Sequence edits in a minibinder designed against an MTTase N-terminal domain-containing protein

The target was an MTTase N-terminal domain-containing protein from a Gemmatimonadota bacterium.

Target sequence: MRPDVMRDVAVVQYEFEAVGAPDGPHIALVTLGCDKNTVDSERILASSVGHGARVSSDVRRADVLIVNTCGFIQDAKEQSIETILDACDLKARGQLSAVVAVGCLVQRYKTELEHEIPEVDFLHGID

Starting binder sequence: MPLSEPVREILVIIFAALMLFDFAEFVREGGDPREFLRDMRRKIRRFLERIPSPDAERDMARLFRIMRRKVLEVERERERQ

Modelled complex:
Amino acid sequence: MRPDVMRDVAVVQYEFEAVGAPDGPHIALVTLGCDKNTVDSERILASSVGHGARVSSDVRRADVLIVNTCGFIQDAKEQSIETILDACDLKARGQLSAVVAVGCLVQRYKTELEHEIPEVDFLHGID
Amino acid sequence: MPLSEPVREILVIIFAALMLFDFAEFVREGGDPREFLRDMRRKIRRFLERIPSPDAERDMARLFRIMRRKVLEVERERERQ
């Protein structure tokens, strides 16, 4: 995952320090794609903090990773799938407790994703 | 791997937040109330199949009741206009 200035279409990521309850479940969120997904991501994080979660940009400390996917163009679709698979690998190694995928890739390909990547804890389409 | 209770609880909260996001979209797009509630009931069923617990089941029933009320209010507002 490359959060630097070389945005090839696939990753929109910002760095921030942890916010929220110090002993709550730790949520990290990876945003892929466009400016709309960034706004949706901020809304998801704000709601989670309001309900007692701790959120940060640090995937390595997370209990739950939310992948906000993009299926608008081919490169973003491929990176969204790759990011989900990487998250599921972290879960299989015990580094994450849960993986959540949201966004327009999920909206378009929910049935396929459920069959091909059953390790994802839940999927939620967002336009 | 089994989910701890705090993680299970936060997944319920994330799901509820996503339902509120869907509701905002339903309002903005002028969606069909019956279709929205049917889709929500299906989404709740799928969530509980993957993350079962008596607490989650109770929370989802409460969430659905709240959301149904909100959807009916939107329907009434649209009929007055």

All structures and binding outcomes described here were computed predictions, not measurements.

(1) F21W, in helix 1 of the binder, ranked worse than the starting design, which remained the parent sequence. F21 had rested against target D40 and R43, both helical, and against the target loop residue I126. With tryptophan, the binder could not be placed reliably. The side chain was still aromatic, so the bulkier indole may have been a poor fit for a site that accommodated a phenyl ring.

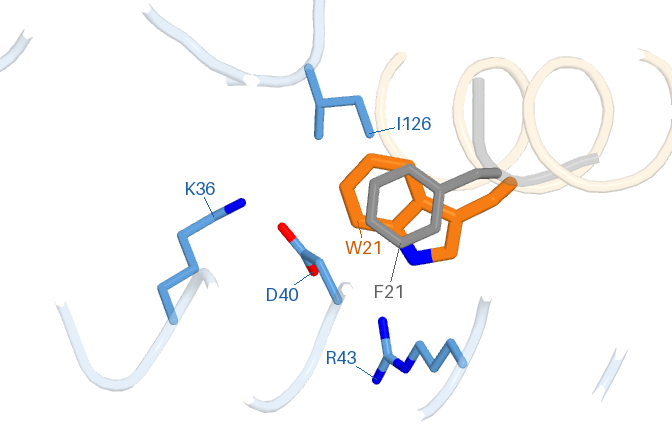
F21W overlaid on the parent pose, with the old side chain in gray, the new one in orange and target K36, D40, R43 and I126 in blue. These views use one predicted model apiece and draw its polar contacts as dashes; a bond that most other predictions lack is treated as absent in the text.

(2) The F47Q mutant came out behind the parent sequence in the prediction. From helix 2, binder F47 had met F122 on a target strand, whereas the mutant had no well-defined binding position. A polar amide was probably an inadequate substitute in this contact between aromatic rings.

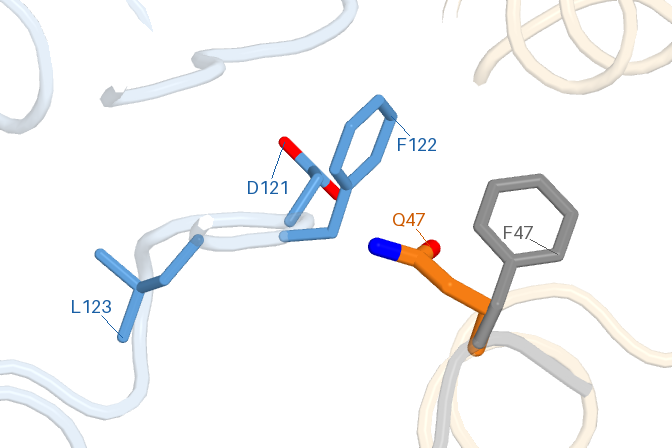
F47Q overlaid on the parent pose, with target D121, F122 and L123.

(3) F47V, at the same position, ranked far worse than the parent sequence. Valine kept the site hydrophobic, yet the modelled complex was again uncertain. Together with F47Q, this suggested that the contact with target F122 depended on the reach and flat face of phenylalanine, which a short, branched side chain could not supply.

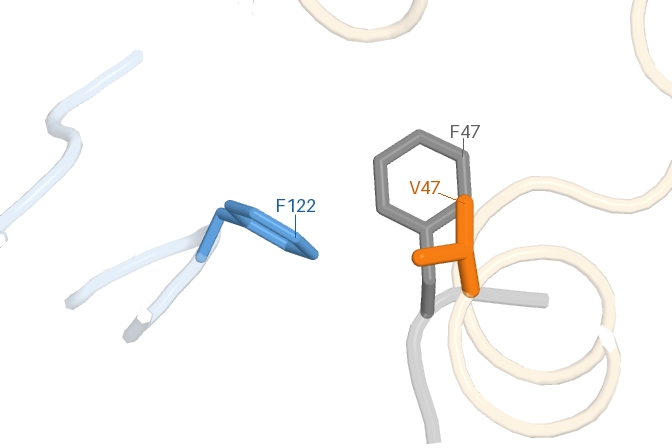
F47V beside target F122.

(4) With F15R in helix 1, the design fell far behind in the prediction. Binder F15 had also lain against target F122, and no dependable arrangement emerged for the mutant. Exchanging the ring for a charged, flexible side chain probably disrupted the nonpolar cluster around that target residue.

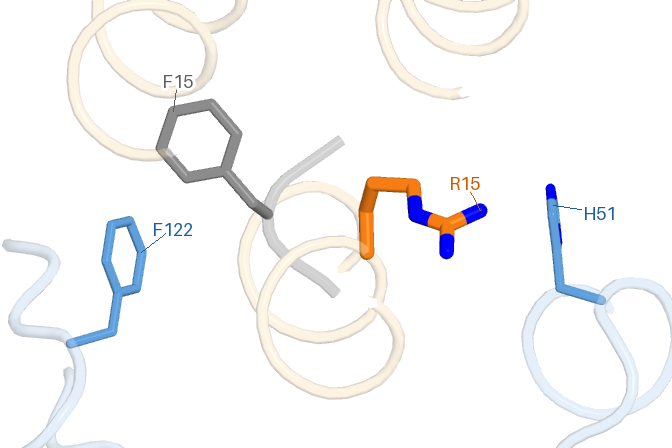
F15R with target H51 and F122.

(5) I10A, also in helix 1, ranked far better and was carried forward in the new parent sequence. Binder I10 had touched target P25, I27 and A53; alanine kept P25 and I27 and met the strand residue V64 in place of A53. Nearby, binder E9 gained contact with target P25, and binder I13 with target P25 and S48, although binder R50 lost its hydrogen bonds to the backbone of target P118 and V120. The smaller side chain may have let the helix settle closer to the target, bringing its neighbours into play.

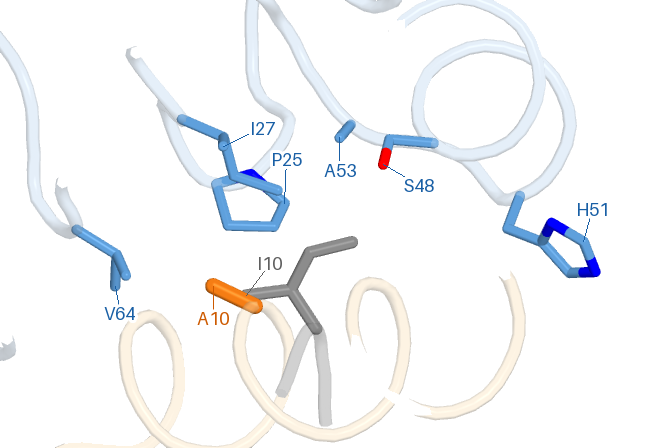
I10A among target P25, I27, S48, H51, A53 and V64.

(6) L11M ranked about level with the new parent sequence and was not kept. In helix 1, binder L11 had contacted target A98, while methionine reached V64, V100 and F122 on the target strands. Contacts of binder I13 with target G52 and binder L18 with target F122 were lost. The position appeared to accept either hydrophobic side chain, with the packing redistributed to no net benefit.

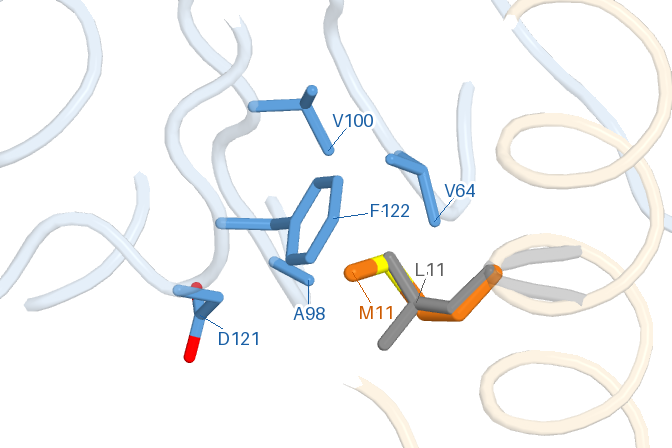
L11M near target V64, A98, V100 and F122.

(7) The helix 2 edit D39R came out far behind the parent sequence. Neither aspartate nor arginine held a consistent contact with the target, and the only loss elsewhere was between binder I13 and target G52. The contacts did not explain the result. Reversing the charge in an already arginine-rich helix might have disturbed the binder itself.

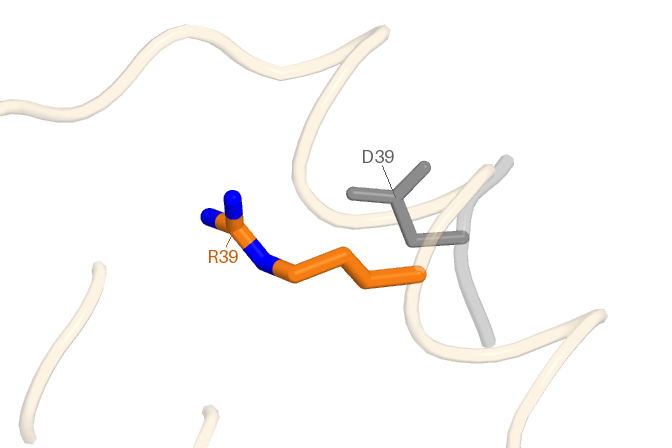
D39R, with no target residue close enough to be drawn.

(8) L18Q ranked far worse. From helix 1, binder L18 had occupied a site formed by target I44 on a helix and V102, F122 and H124 on strands. The prediction did not settle on a bound position for the mutant. Glutamine is broadly similar to leucine in size, so the likely cost was placing a polar amide in largely nonpolar surroundings.

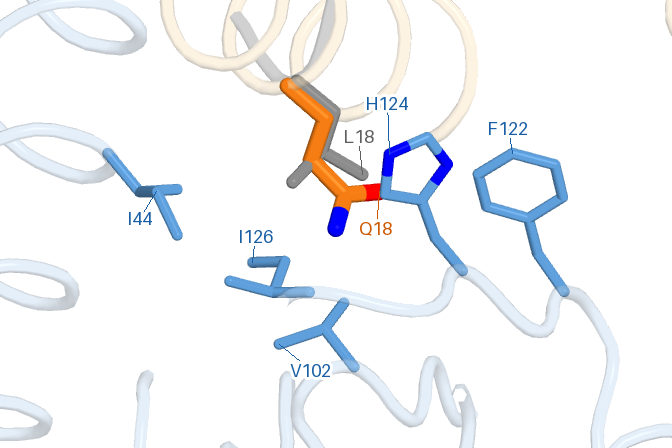
L18Q overlaid on the parent pose, with target I44, V102, F122 and H124.

(9) R46E, in helix 2, left the ranking essentially unchanged and was not retained. Binder R46 had sat close to the similarly charged target K110. Glutamate removed that pairing of positive charges but only grazed the lysine, which suggested that charge mattered little at this part of the interface.

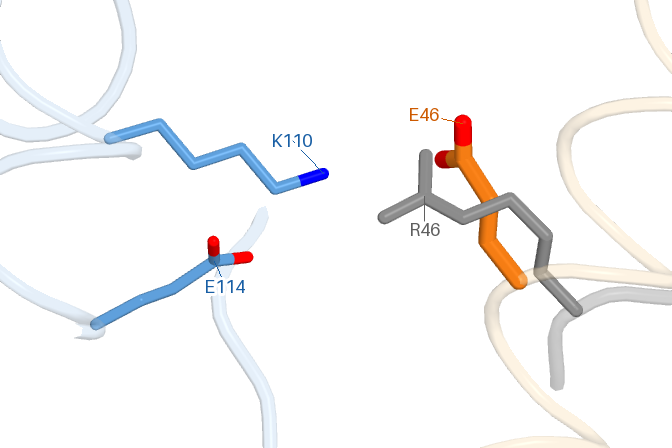
R46E with target K110 and E114.

(10) L18G placed the design far behind in the prediction. Glycine removed the side chain that had filled the space among target I44, V102, F122 and H124, and the binder's placement became unreliable. It may also have loosened helix 1, but the loss of hydrophobic packing was the simplest explanation shared with L18Q.

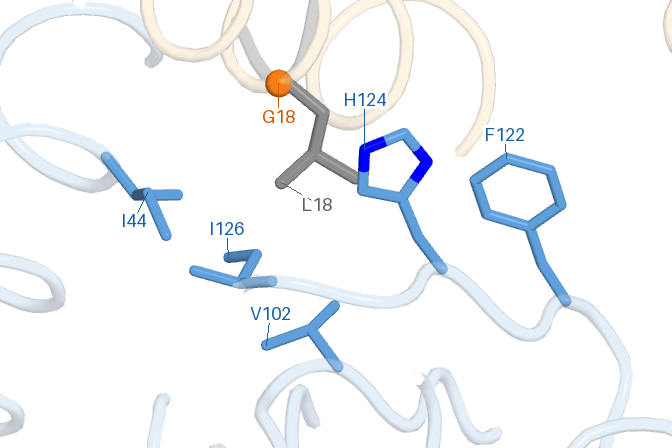
L18G overlaid on the parent pose, with target I44, V102, F122 and H124.

(11) The I13L mutant ranked far worse than the parent sequence. Binder I13, in helix 1, had fitted against target S48 and H51 on a helix and P25, G52 and A53 in loops. Leucine yielded no trustworthy model of the complex. Because the two side chains are isomers of similar hydrophobicity, the result pointed to shape, with branching close to the backbone apparently suiting this site.

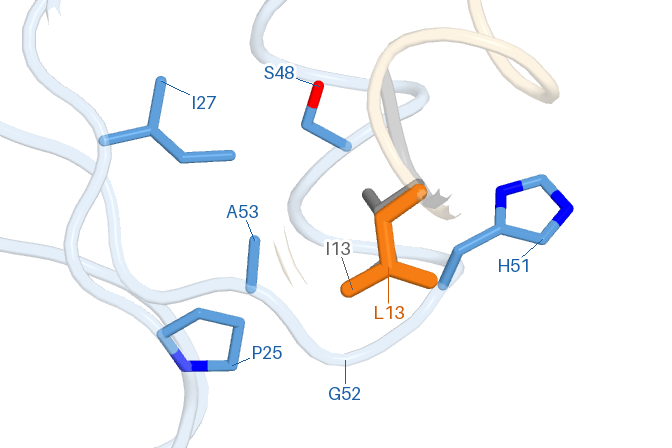
I13L among target P25, S48, H51, G52 and A53.

(12) R46Y came out neither ahead nor behind to any clear extent, and the parent sequence kept arginine. Where binder R46 had merely been near target K110, tyrosine lay against target K110 and F122 and formed a hydrogen bond to the backbone of target L123. These added contacts brought no predicted advantage. With positive, negative and aromatic residues all ranking alike, position 46 seemed to contribute little.

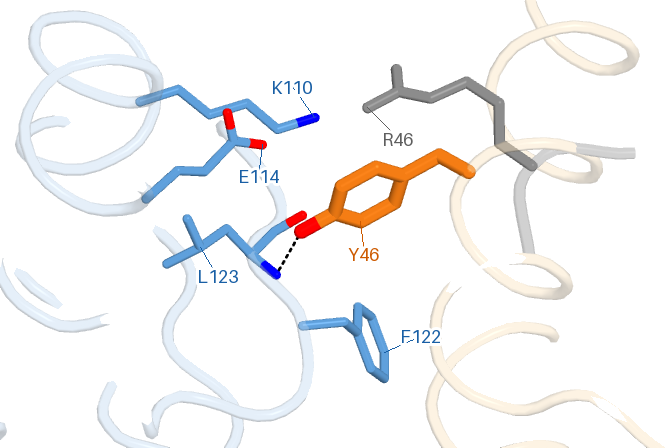
R46Y with target K110, E114, F122 and L123.

(13) I14M, in the middle of helix 1, ranked far worse. Binder I14 had covered the target strand residues I27, V64, I66 and V100. Methionine retained I66 and V100 and reached target F122, but gave up I27 and V64, while binder L18 lost its own contact with F122. The compact, branched isoleucine probably matched this hydrophobic surface more closely than a long, flexible chain did.

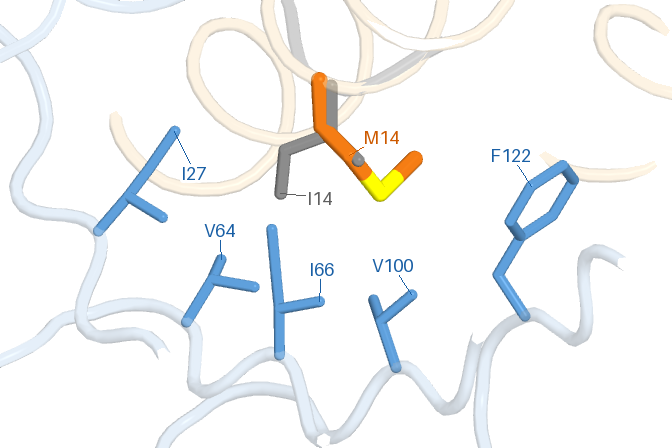
I14M against target I27, V64, I66, V100 and F122.

(14) A10L fell far behind the parent sequence in the prediction. Leucine kept the alanine's contacts with target P25, I27 and V64 and added target H26 and D63. However, binder E9 parted from target P25 and binder I13 from target G52, and like charges drew together, binder E25 near target D40 and binder R28 near target R43. As with the original isoleucine, bulk at position 10 may have kept the helix from seating well, even though the side chain itself touched more of the target.

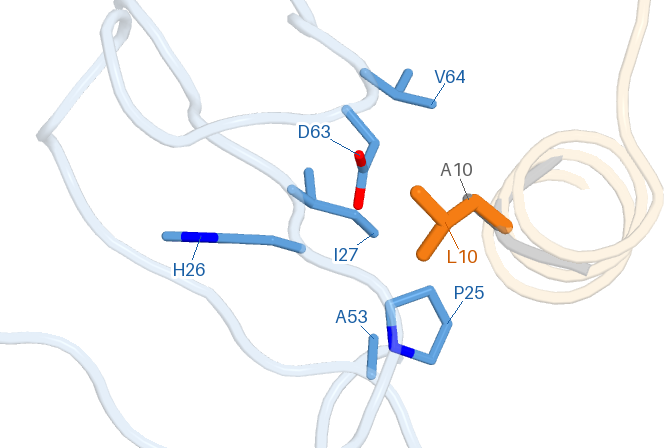
A10L among target P25, H26, I27, D63 and V64.

(15) D22N, further along helix 1, ranked worse. Binder D22 had leaned on target H124 and formed a hydrogen bond with it; asparagine bonded to the backbone of target G125 instead. Packing around target F122 also shifted, away from binder F15 and L18 and toward binder L11, R50 and I51. Since asparagine is nearly the same size as aspartate, the charged carboxylate seemed to be the preferred partner for the histidine.

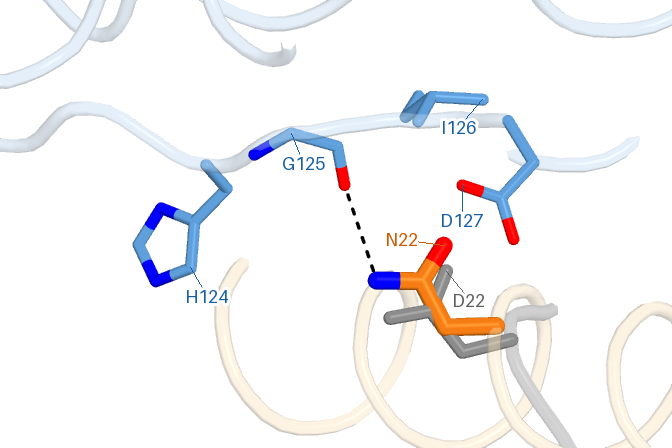
D22N beside target H124, G125, I126 and D127.

(16) With D22Q, the design came out far behind the parent sequence. Glutamine preserved both the packing and the hydrogen bond with target H124 and added a bond to the backbone of target G125, so its own contacts did not account for the outcome. Elsewhere, binder R50 regained a hydrogen bond to the backbone of target V120, but binder I13 lost target G52, binder L18 lost target F122, and the like-charge pairs seen with A10L appeared again. Both amides lacked the aspartate's charge, and the longer one may also have displaced the helix.

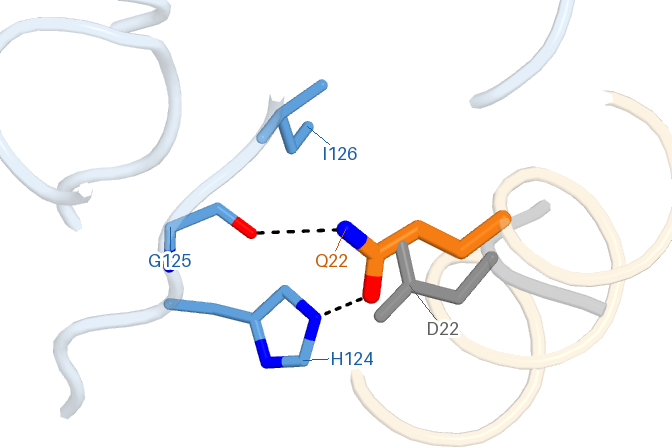
D22Q beside target H124, G125 and I126.

(17) M19Q ranked better and joined I10A in the parent sequence. At this helix 1 position, methionine and glutamine alike made only glancing contact with target H124. The gains lay elsewhere: binder L11 reached target V64, and binder helix 3 engaged target H51, with R62 forming a hydrogen bond to its backbone and binder I66 resting against it. The benefit was therefore probably indirect, perhaps through a small adjustment in how the binder's helices sat together.

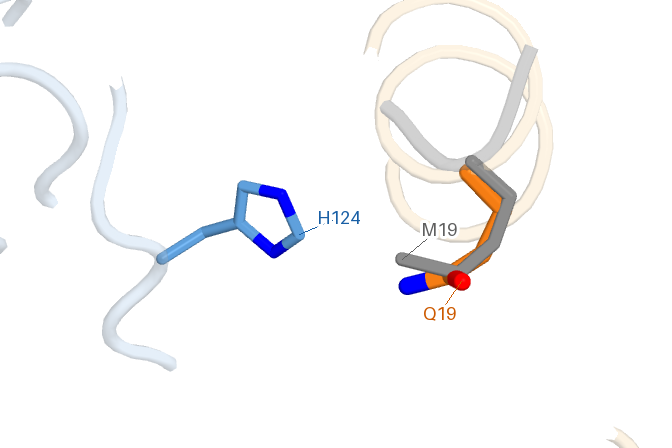
M19Q near target H124.

(18) L3F, in the binder's N-terminal loop, ranked about the same as the updated parent sequence and was not adopted. Leucine had made no persistent contact with the target, whereas phenylalanine touched target D121. Target F122 exchanged binder F15 and L18 for binder L11, R50 and I51, and binder R62 lost its hydrogen bond to the backbone of target H51. Any gain from the new peripheral contact was apparently small or offset by these changes.

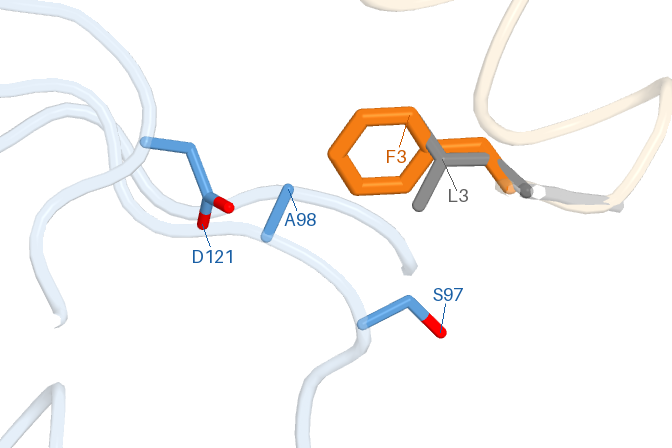
L3F with target S97, A98 and D121.

The best design overall was I10A+M19Q, which ranked far better than the starting design and had a confidently predicted interface.

Final binder sequence: MPLSEPVREALVIIFAALQLFDFAEFVREGGDPREFLRDMRRKIRRFLERIPSPDAERDMARLFRIMRRKVLEVERERERQ

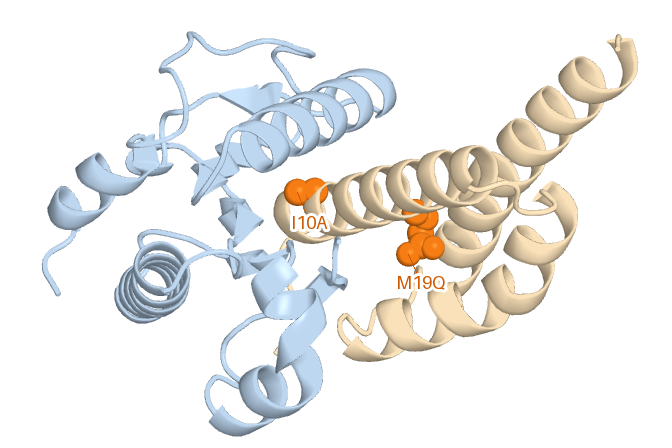
The final complex, with the target in pale blue, the binder in pale orange and the side chains changed by I10A+M19Q as orange spheres.

For this target, the predictions favored a binder whose first helix fitted closely against the hydrophobic strands and the adjoining helix. That meant a small alanine at binder position 10, facing target P25, I27 and V64; isoleucine at 13, beside target S48 and H51, and at 14, over the strands; and leucine at 18, between target I44 and V102. Phenylalanine was preferred at binder positions 15 and 47, against target F122, and at 21, against target D40, R43 and I126. Among polar binder residues, the predictions favored aspartate at 22 as the partner of target H124, along with glutamine at 19 and aspartate at 39, although these last two made little or no direct contact.

The predictions disfavored extra bulk at binder positions 10 and 21, polar or smaller replacements in the hydrophobic patch, amides at 22 and arginine at 39. Even the conservative edits I13L and I14M carried large predicted penalties, so side-chain shape appeared to matter alongside hydrophobicity. Binder positions 3, 11 and 46 tolerated the edits tried, but additional contacts there brought no predicted gain.